Client: The target is a bacterial DUF4143 domain-containing protein: MVPLWFWRTVQGTEVDLLVEHGGRLIAIETKFTENPDHSALKGIKALKRFYGEALFEKGYIACRTQSPFPLDKDVEALPVSHIDQYLE

The starting minibinder is: QNLSLKERLEAVKEKDSNEISFIKELNSSQLRYVKAWLERRIEDQEKGRKKVKNSKDVDEIIALLRMGLSRAEAAQ

Predicted starting complex, target first:
Amino acid sequence: MVPLWFWRTVQGTEVDLLVEHGGRLIAIETKFTENPDHSALKGIKALKRFYGEALFEKGYIACRTQSPFPLDKDVEALPVSHIDQYLE
Amino acid sequence: QNLSLKERLEAVKEKDSNEISFIKELNSSQLRYVKAWLERRIEDQEKGRKKVKNSKDVDEIIALLRMGLSRAEAAQ
């Protein structure tokens, strides 16, 4: 079973979708680009500051790239068409 | 016994600065609706469509999931 969550701040910082896995959060952002850069990490980094590393498992930038690539230690960019394979 | 994620998230009291809410629990076969929703969000960005207000993004997700679930139920 895959629990879904929503998160945003009053300042408007948000992550598009949160998924619960193994008692921790997987964060999903979307970007219209083949090549997201580190600016795409803003929402996920804010989420990690609010809840701490203990509640965070992994981040995904669902985008128009052709194959997955790492964007940060615990965040990958991946093709949006493959997202369901990563959520189980 | 550990606290559930819901209990741990609610214990993080971010009174005036953030909002976290549960949407729904899906089974594995329903993950295709999450994919479709994310694909639509990318498509909206590509077309420059105005984003729905943040508080209404949850309602949009729920509406799309309900439409997909209803079609799956009818196919049985």

How does it sit?

Consultant: Every structure and outcome here is predicted, and none is measured. The binder's strand pairs with the target's backbone at F6 and R8. Its first helix rests against target W5, L25 and Y51, while its second lies across target D16, T30 and F32.

Client: Binder strand residue N18 hydrogen-bonds to target W7 and Y51, and second-helix Q45 to target T30 and F32. Can N18Q/Q45F be regarded as beneficial?

Consultant: Yes, it is predicted to be beneficial, and becomes the baseline for the next candidate. The pose shifts: Q18 grazes target T9 and F50, while F45 lies against target T30, K31 and F32. The ring may suit that partly nonpolar patch, but neither swap can take sole credit.

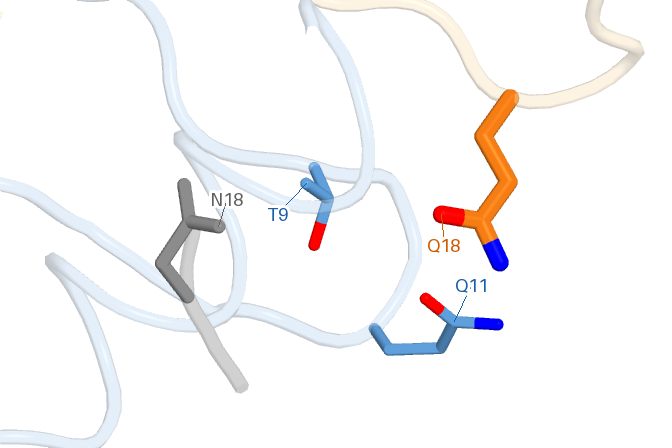
N18Q near target T9 and Q11 in blue, with the old side chain overlaid in gray and the new in orange. The close-ups each come from a single predicted structure, whose polar contacts are dashed; some don't hold up in repeat predictions, and the text doesn't count them.

Client: If F45M replaced that ring beside target T30, K31 and F32, would the binder be stronger or weaker?

Consultant: Much weaker, by prediction. No reliable pose emerges, suggesting that flexible methionine cannot substitute for a flat aromatic surface.

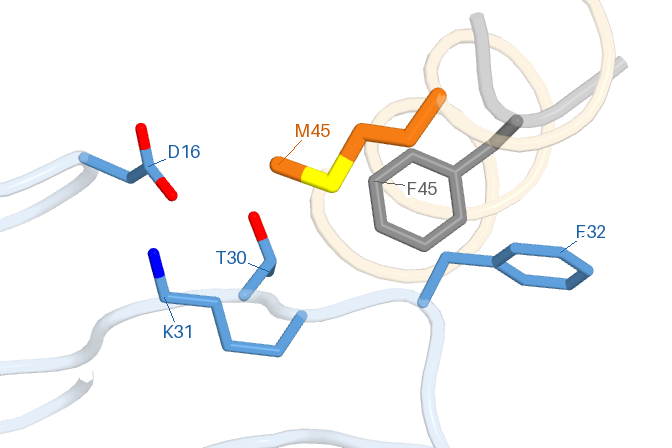
F45M beside target D16, T30, K31 and F32.

Client: Second-helix Y33 touches and hydrogen-bonds to target R8. With Y33R, would the binder hold on more firmly?

Consultant: No, its expected grip is about the same. R33 finds no lasting partner, so the tyrosine's contact seems dispensable.

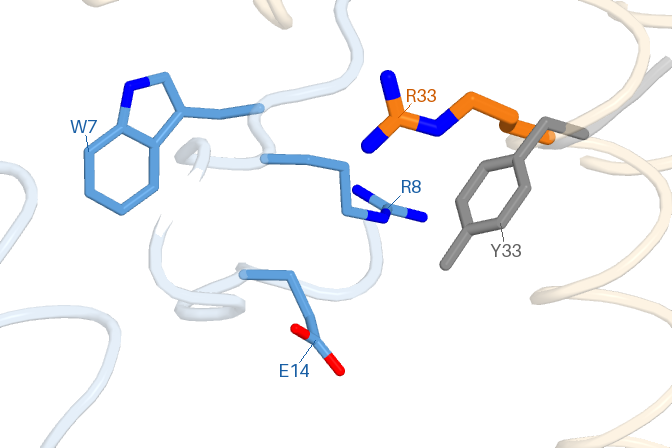
Y33R near target W7, R8 and E14.

Client: First-helix L9 meets target L25 and Y51; third-helix L64 meets target L17, V80 and L87. Does L9Q/L64K bring stronger binding than the baseline?

Consultant: No, predicted binding weakens sharply, with no dependable pose. Burying polar groups in greasy patches is probably costly, though either swap could be responsible.

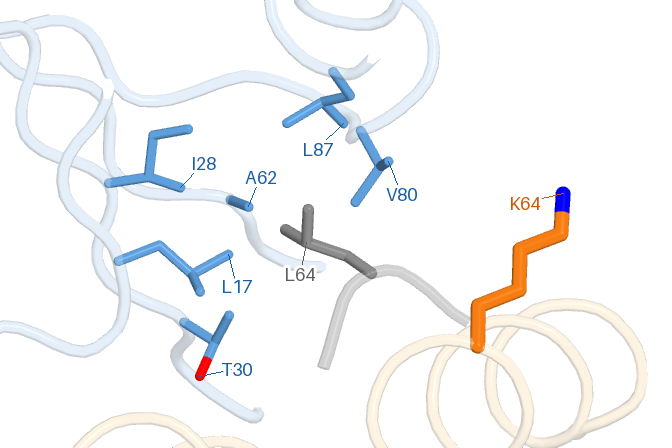
L64K on the earlier pose, among target L17, V80 and L87.

Client: Binder loop residue I23 touches target W5, while third-helix A72 has no stable contact. Is I23Y/A72V beneficial?

Consultant: No, it is predicted to be highly detrimental, leaving the placement uncertain. Added bulk might crowd the interface or the binder's own fold; the two swaps' effects cannot be separated.

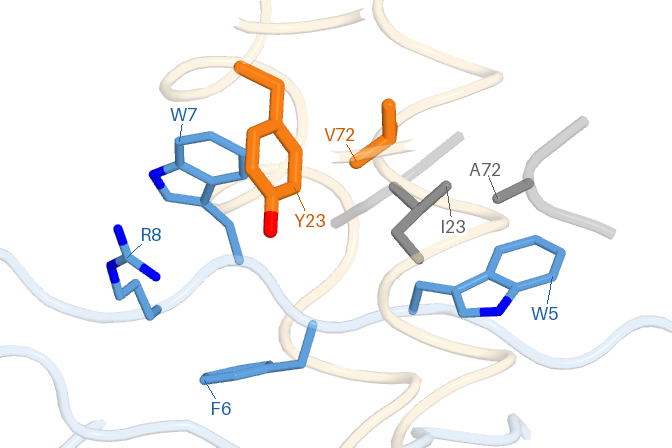
I23Y/A72V on the earlier pose, with target W5, F6, W7 and R8.

Client: Binder strand residue F22 only brushes target L4, W5 and F6. Would you call F22R stronger or weaker?

Consultant: Much stronger in the predictions, and it becomes the baseline. R22 lies against target W5 and forms a salt bridge with target E20, while binder Q18 gains a hydrogen bond to target Y51. Arginine probably suits this spot by serving both an aromatic ring and an acid.

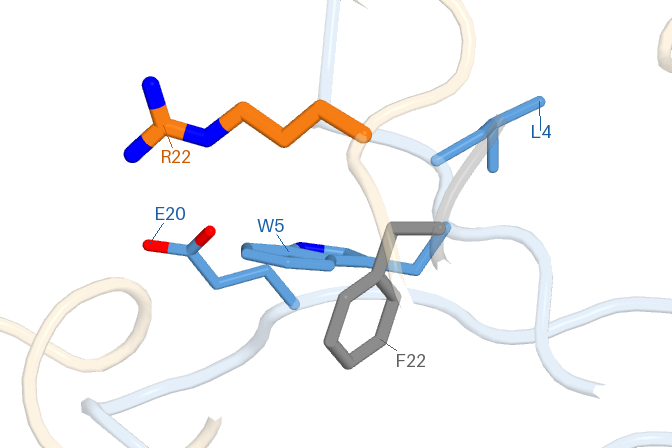
F22R overlaid on the new pose, beside target L4, W5 and E20.

Client: Binder S21 pairs with target F6 through the strand backbone. Would S21V hold the target more firmly?

Consultant: No, about as firmly, as modelled. The hydrogen bond persists, presumably because it needs no particular side chain.

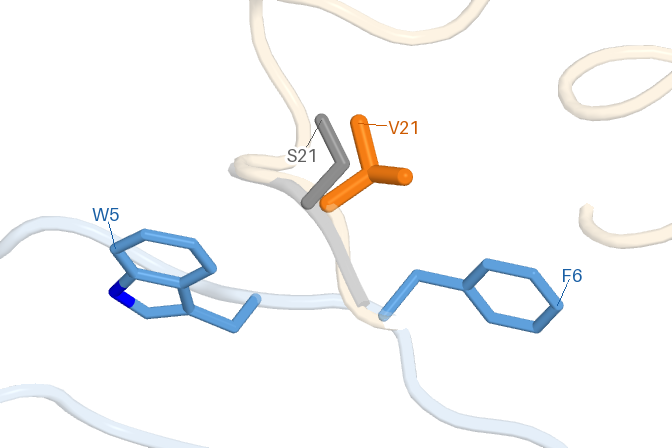
S21V beside target W5 and F6.

Client: Binder loop residue S17 bonds backbone to backbone with target V10, and Y33 now touches target F6 and R8 and hydrogen-bonds to target E14. Does S17D/Y33W strengthen binding?

Consultant: No, computed binding roughly matches the baseline. D17 keeps the backbone bond and leans on V10; W33 covers the same neighbors without the hydrogen bond. These look like even trades.

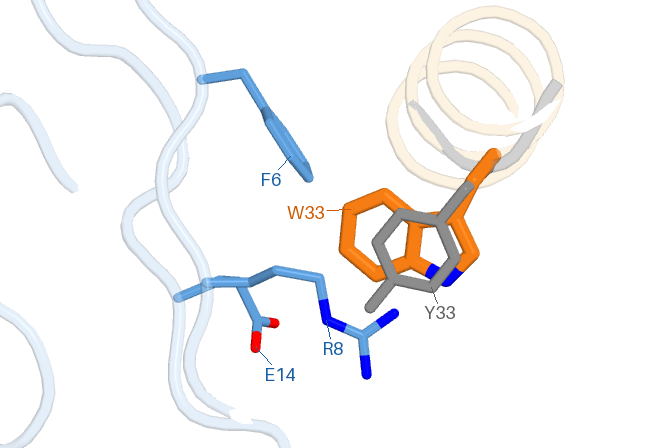
Y33W beside target F6, R8 and E14.

Client: Binder loop residue V52 rests on target F32 and R64. Can V52P be considered beneficial?

Consultant: No, it is predicted to be very harmful, and no trustworthy pose remains. Proline's constrained backbone may distort the connection between the second and third helices.

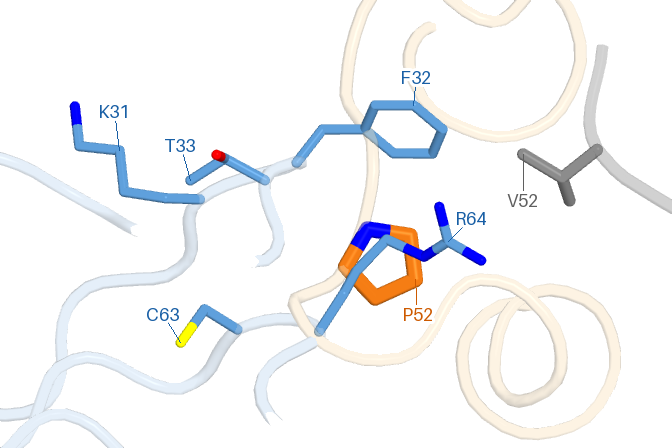
V52P on the earlier pose, near target F32 and R64.

Client: Second-helix R49 skims target F32, and third-helix E60 touches target V80. Would R49Y/E60F make a stronger or weaker binder?

Consultant: A far weaker one is expected, with no clear placement. Exchanging charged residues for rings could disturb helix packing, but the contacts don't reveal the cause.

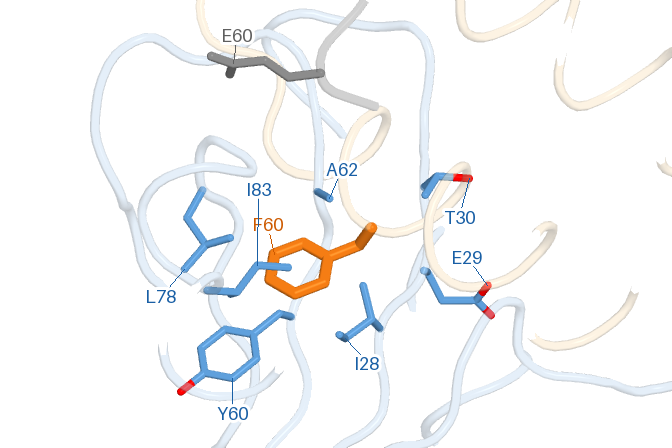
E60F on the earlier pose, near target I28, T30 and A62.

Client: Second-helix L38 hardly reaches target D16. With L38R, would the binder hold tighter?

Consultant: No, its predicted hold is far looser. R38 hydrogen-bonds to the backbone of D16, but the pose shifts and binder L5 loses target W5, E20 and G23. One new bond apparently cannot repay that disruption.

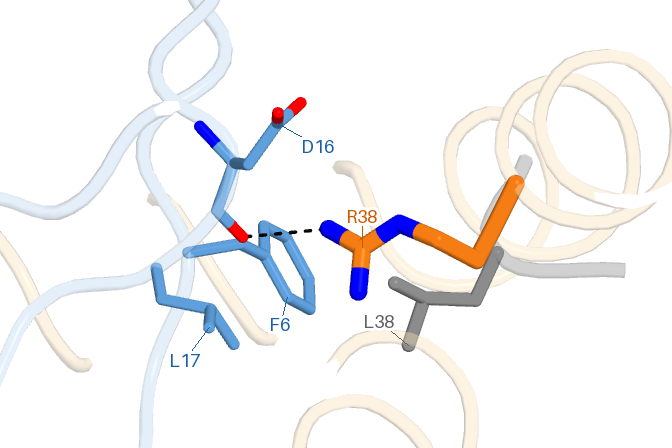
L38R beside target F6, D16 and L17.

Client: Second-helix W37 hydrogen-bonds to target E14 and lies along target E14, V15 and D16. Does W37F bring stronger binding?

Consultant: Yes, stronger binding is predicted, and this candidate becomes the baseline. F37 still touches E14 and D16, without the hydrogen bond. The smaller ring may fit more easily, though the contacts alone don't explain the gain.

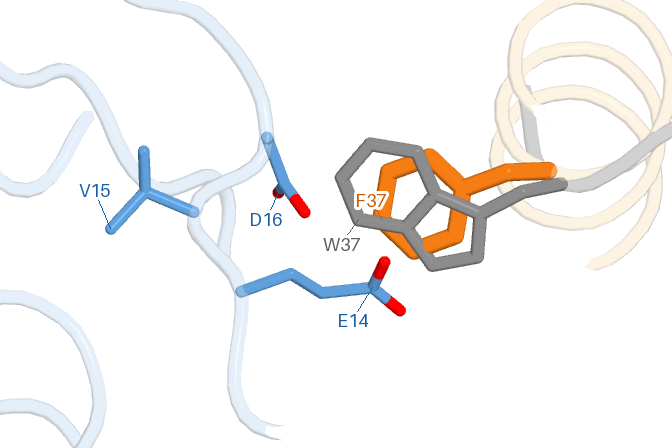
W37F beside target E14, V15 and D16.

Client: Binder S17 and S21 make backbone bonds to target V10 and F6. Is S17G/S21V beneficial?

Consultant: No, it is predicted to be inconsequential. Both bonds survive. Binder R22 loses its salt bridge to target E20, so that bridge may not be arginine's whole contribution.

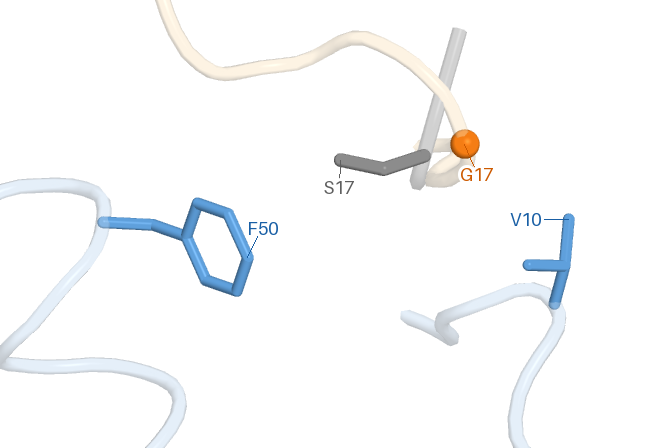
S17G near target V10 and F50.

Client: Third-helix I61 nestles against target T30, C63 and V80. If I61Y were made, would the binder be stronger or weaker?

Consultant: Far weaker, as computed, with no settled pose. A compact nonpolar side chain appears to fit here, and the longer tyrosine with its polar tip may lack room.

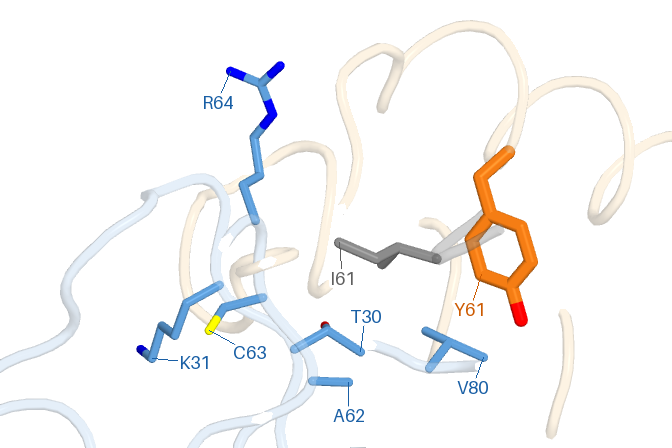
I61Y on the earlier pose, among target T30, C63 and V80.

Client: And S21V alone on this baseline, at the backbone pairing with target F6: would it hold more firmly?

Consultant: No, the modelled hold is about as firm as before. V21 keeps the bond and now leans on F6, while binder E19 loses contact with that residue, perhaps cancelling any gain.

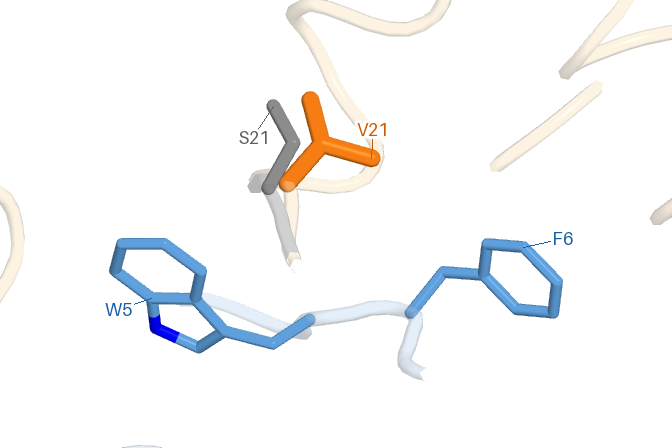
S21V next to target W5 and F6.

Client: In the first helix, L5 lies against target W5, E20, G23 and R24, and L9 against target W5, L25, Y51 and L55. Does L5K/L9E bring stronger binding?

Consultant: No, predicted binding weakens. Neither new residue keeps a stable contact, and binder K6 and R8 lose their partners too. Charged side chains probably prefer water to this largely nonpolar patch, though each swap's share is unknown.

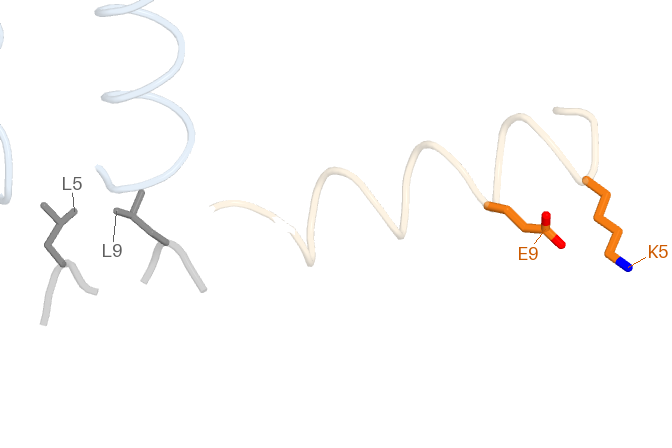
L5K/L9E overlaid on the new pose, with no target residue close enough to draw.

Client: Binder S4, in the loop before the first helix, has no lasting contact with the target. Can S4T be regarded as beneficial?

Consultant: No, it is expected to be inconsequential. T4 likewise finds no partner, as seems reasonable for a conservative swap outside the interface.

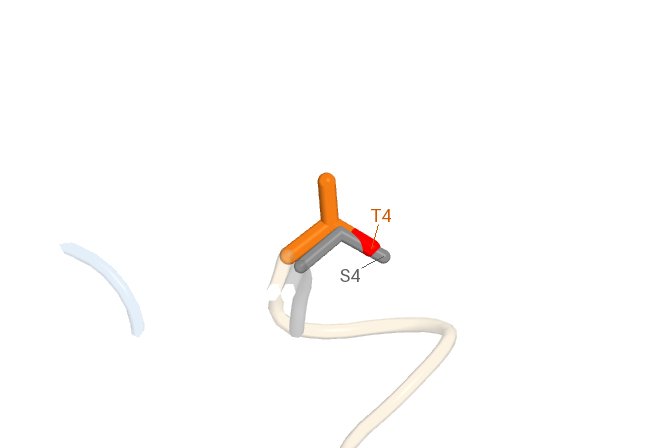
S4T, with no target residue near enough to draw.

Client: Which design comes out best overall?

Consultant: The one carrying N18Q/F22R/W37F/Q45F, predicted to bind far better than the start, with a confidently modelled interface: QNLSLKERLEAVKEKDSQEISRIKELNSSQLRYVKAFLERRIEDFEKGRKKVKNSKDVDEIIALLRMGLSRAEAAQ

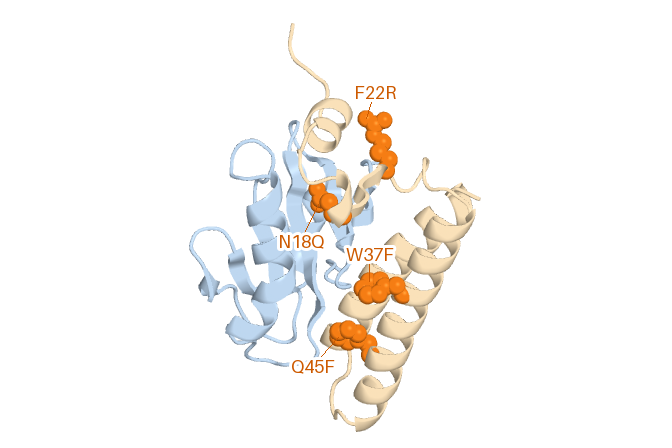
The whole final complex, with the target pale blue, the binder pale orange and the side chains changed by N18Q/F22R/W37F/Q45F as orange spheres.

Client: What does this target want from a binder?

Consultant: The predictions favor a strand and adjoining loops paired with the target's backbone at L4, F6, R8 and V10, flanked by nonpolar contacts. Binder L5 and L9 cover the patch around target W5, L25 and Y51, while binder I61 and L64 fit the one around target L17, T30 and V80. They also favor arginine at binder position 22, beside target W5 and E20, phenylalanine over tryptophan at 37, and phenylalanine over methionine at 45, against target F32. Binder positions 4, 17, 21 and 33 tolerate the swaps tried.

They disfavor proline at 52, arginine at 38 and tyrosine at 61. The paired swaps also argue against polar or charged replacements for the interface leucines and against new rings at 23, 49 or 60, although individual blame there remains uncertain.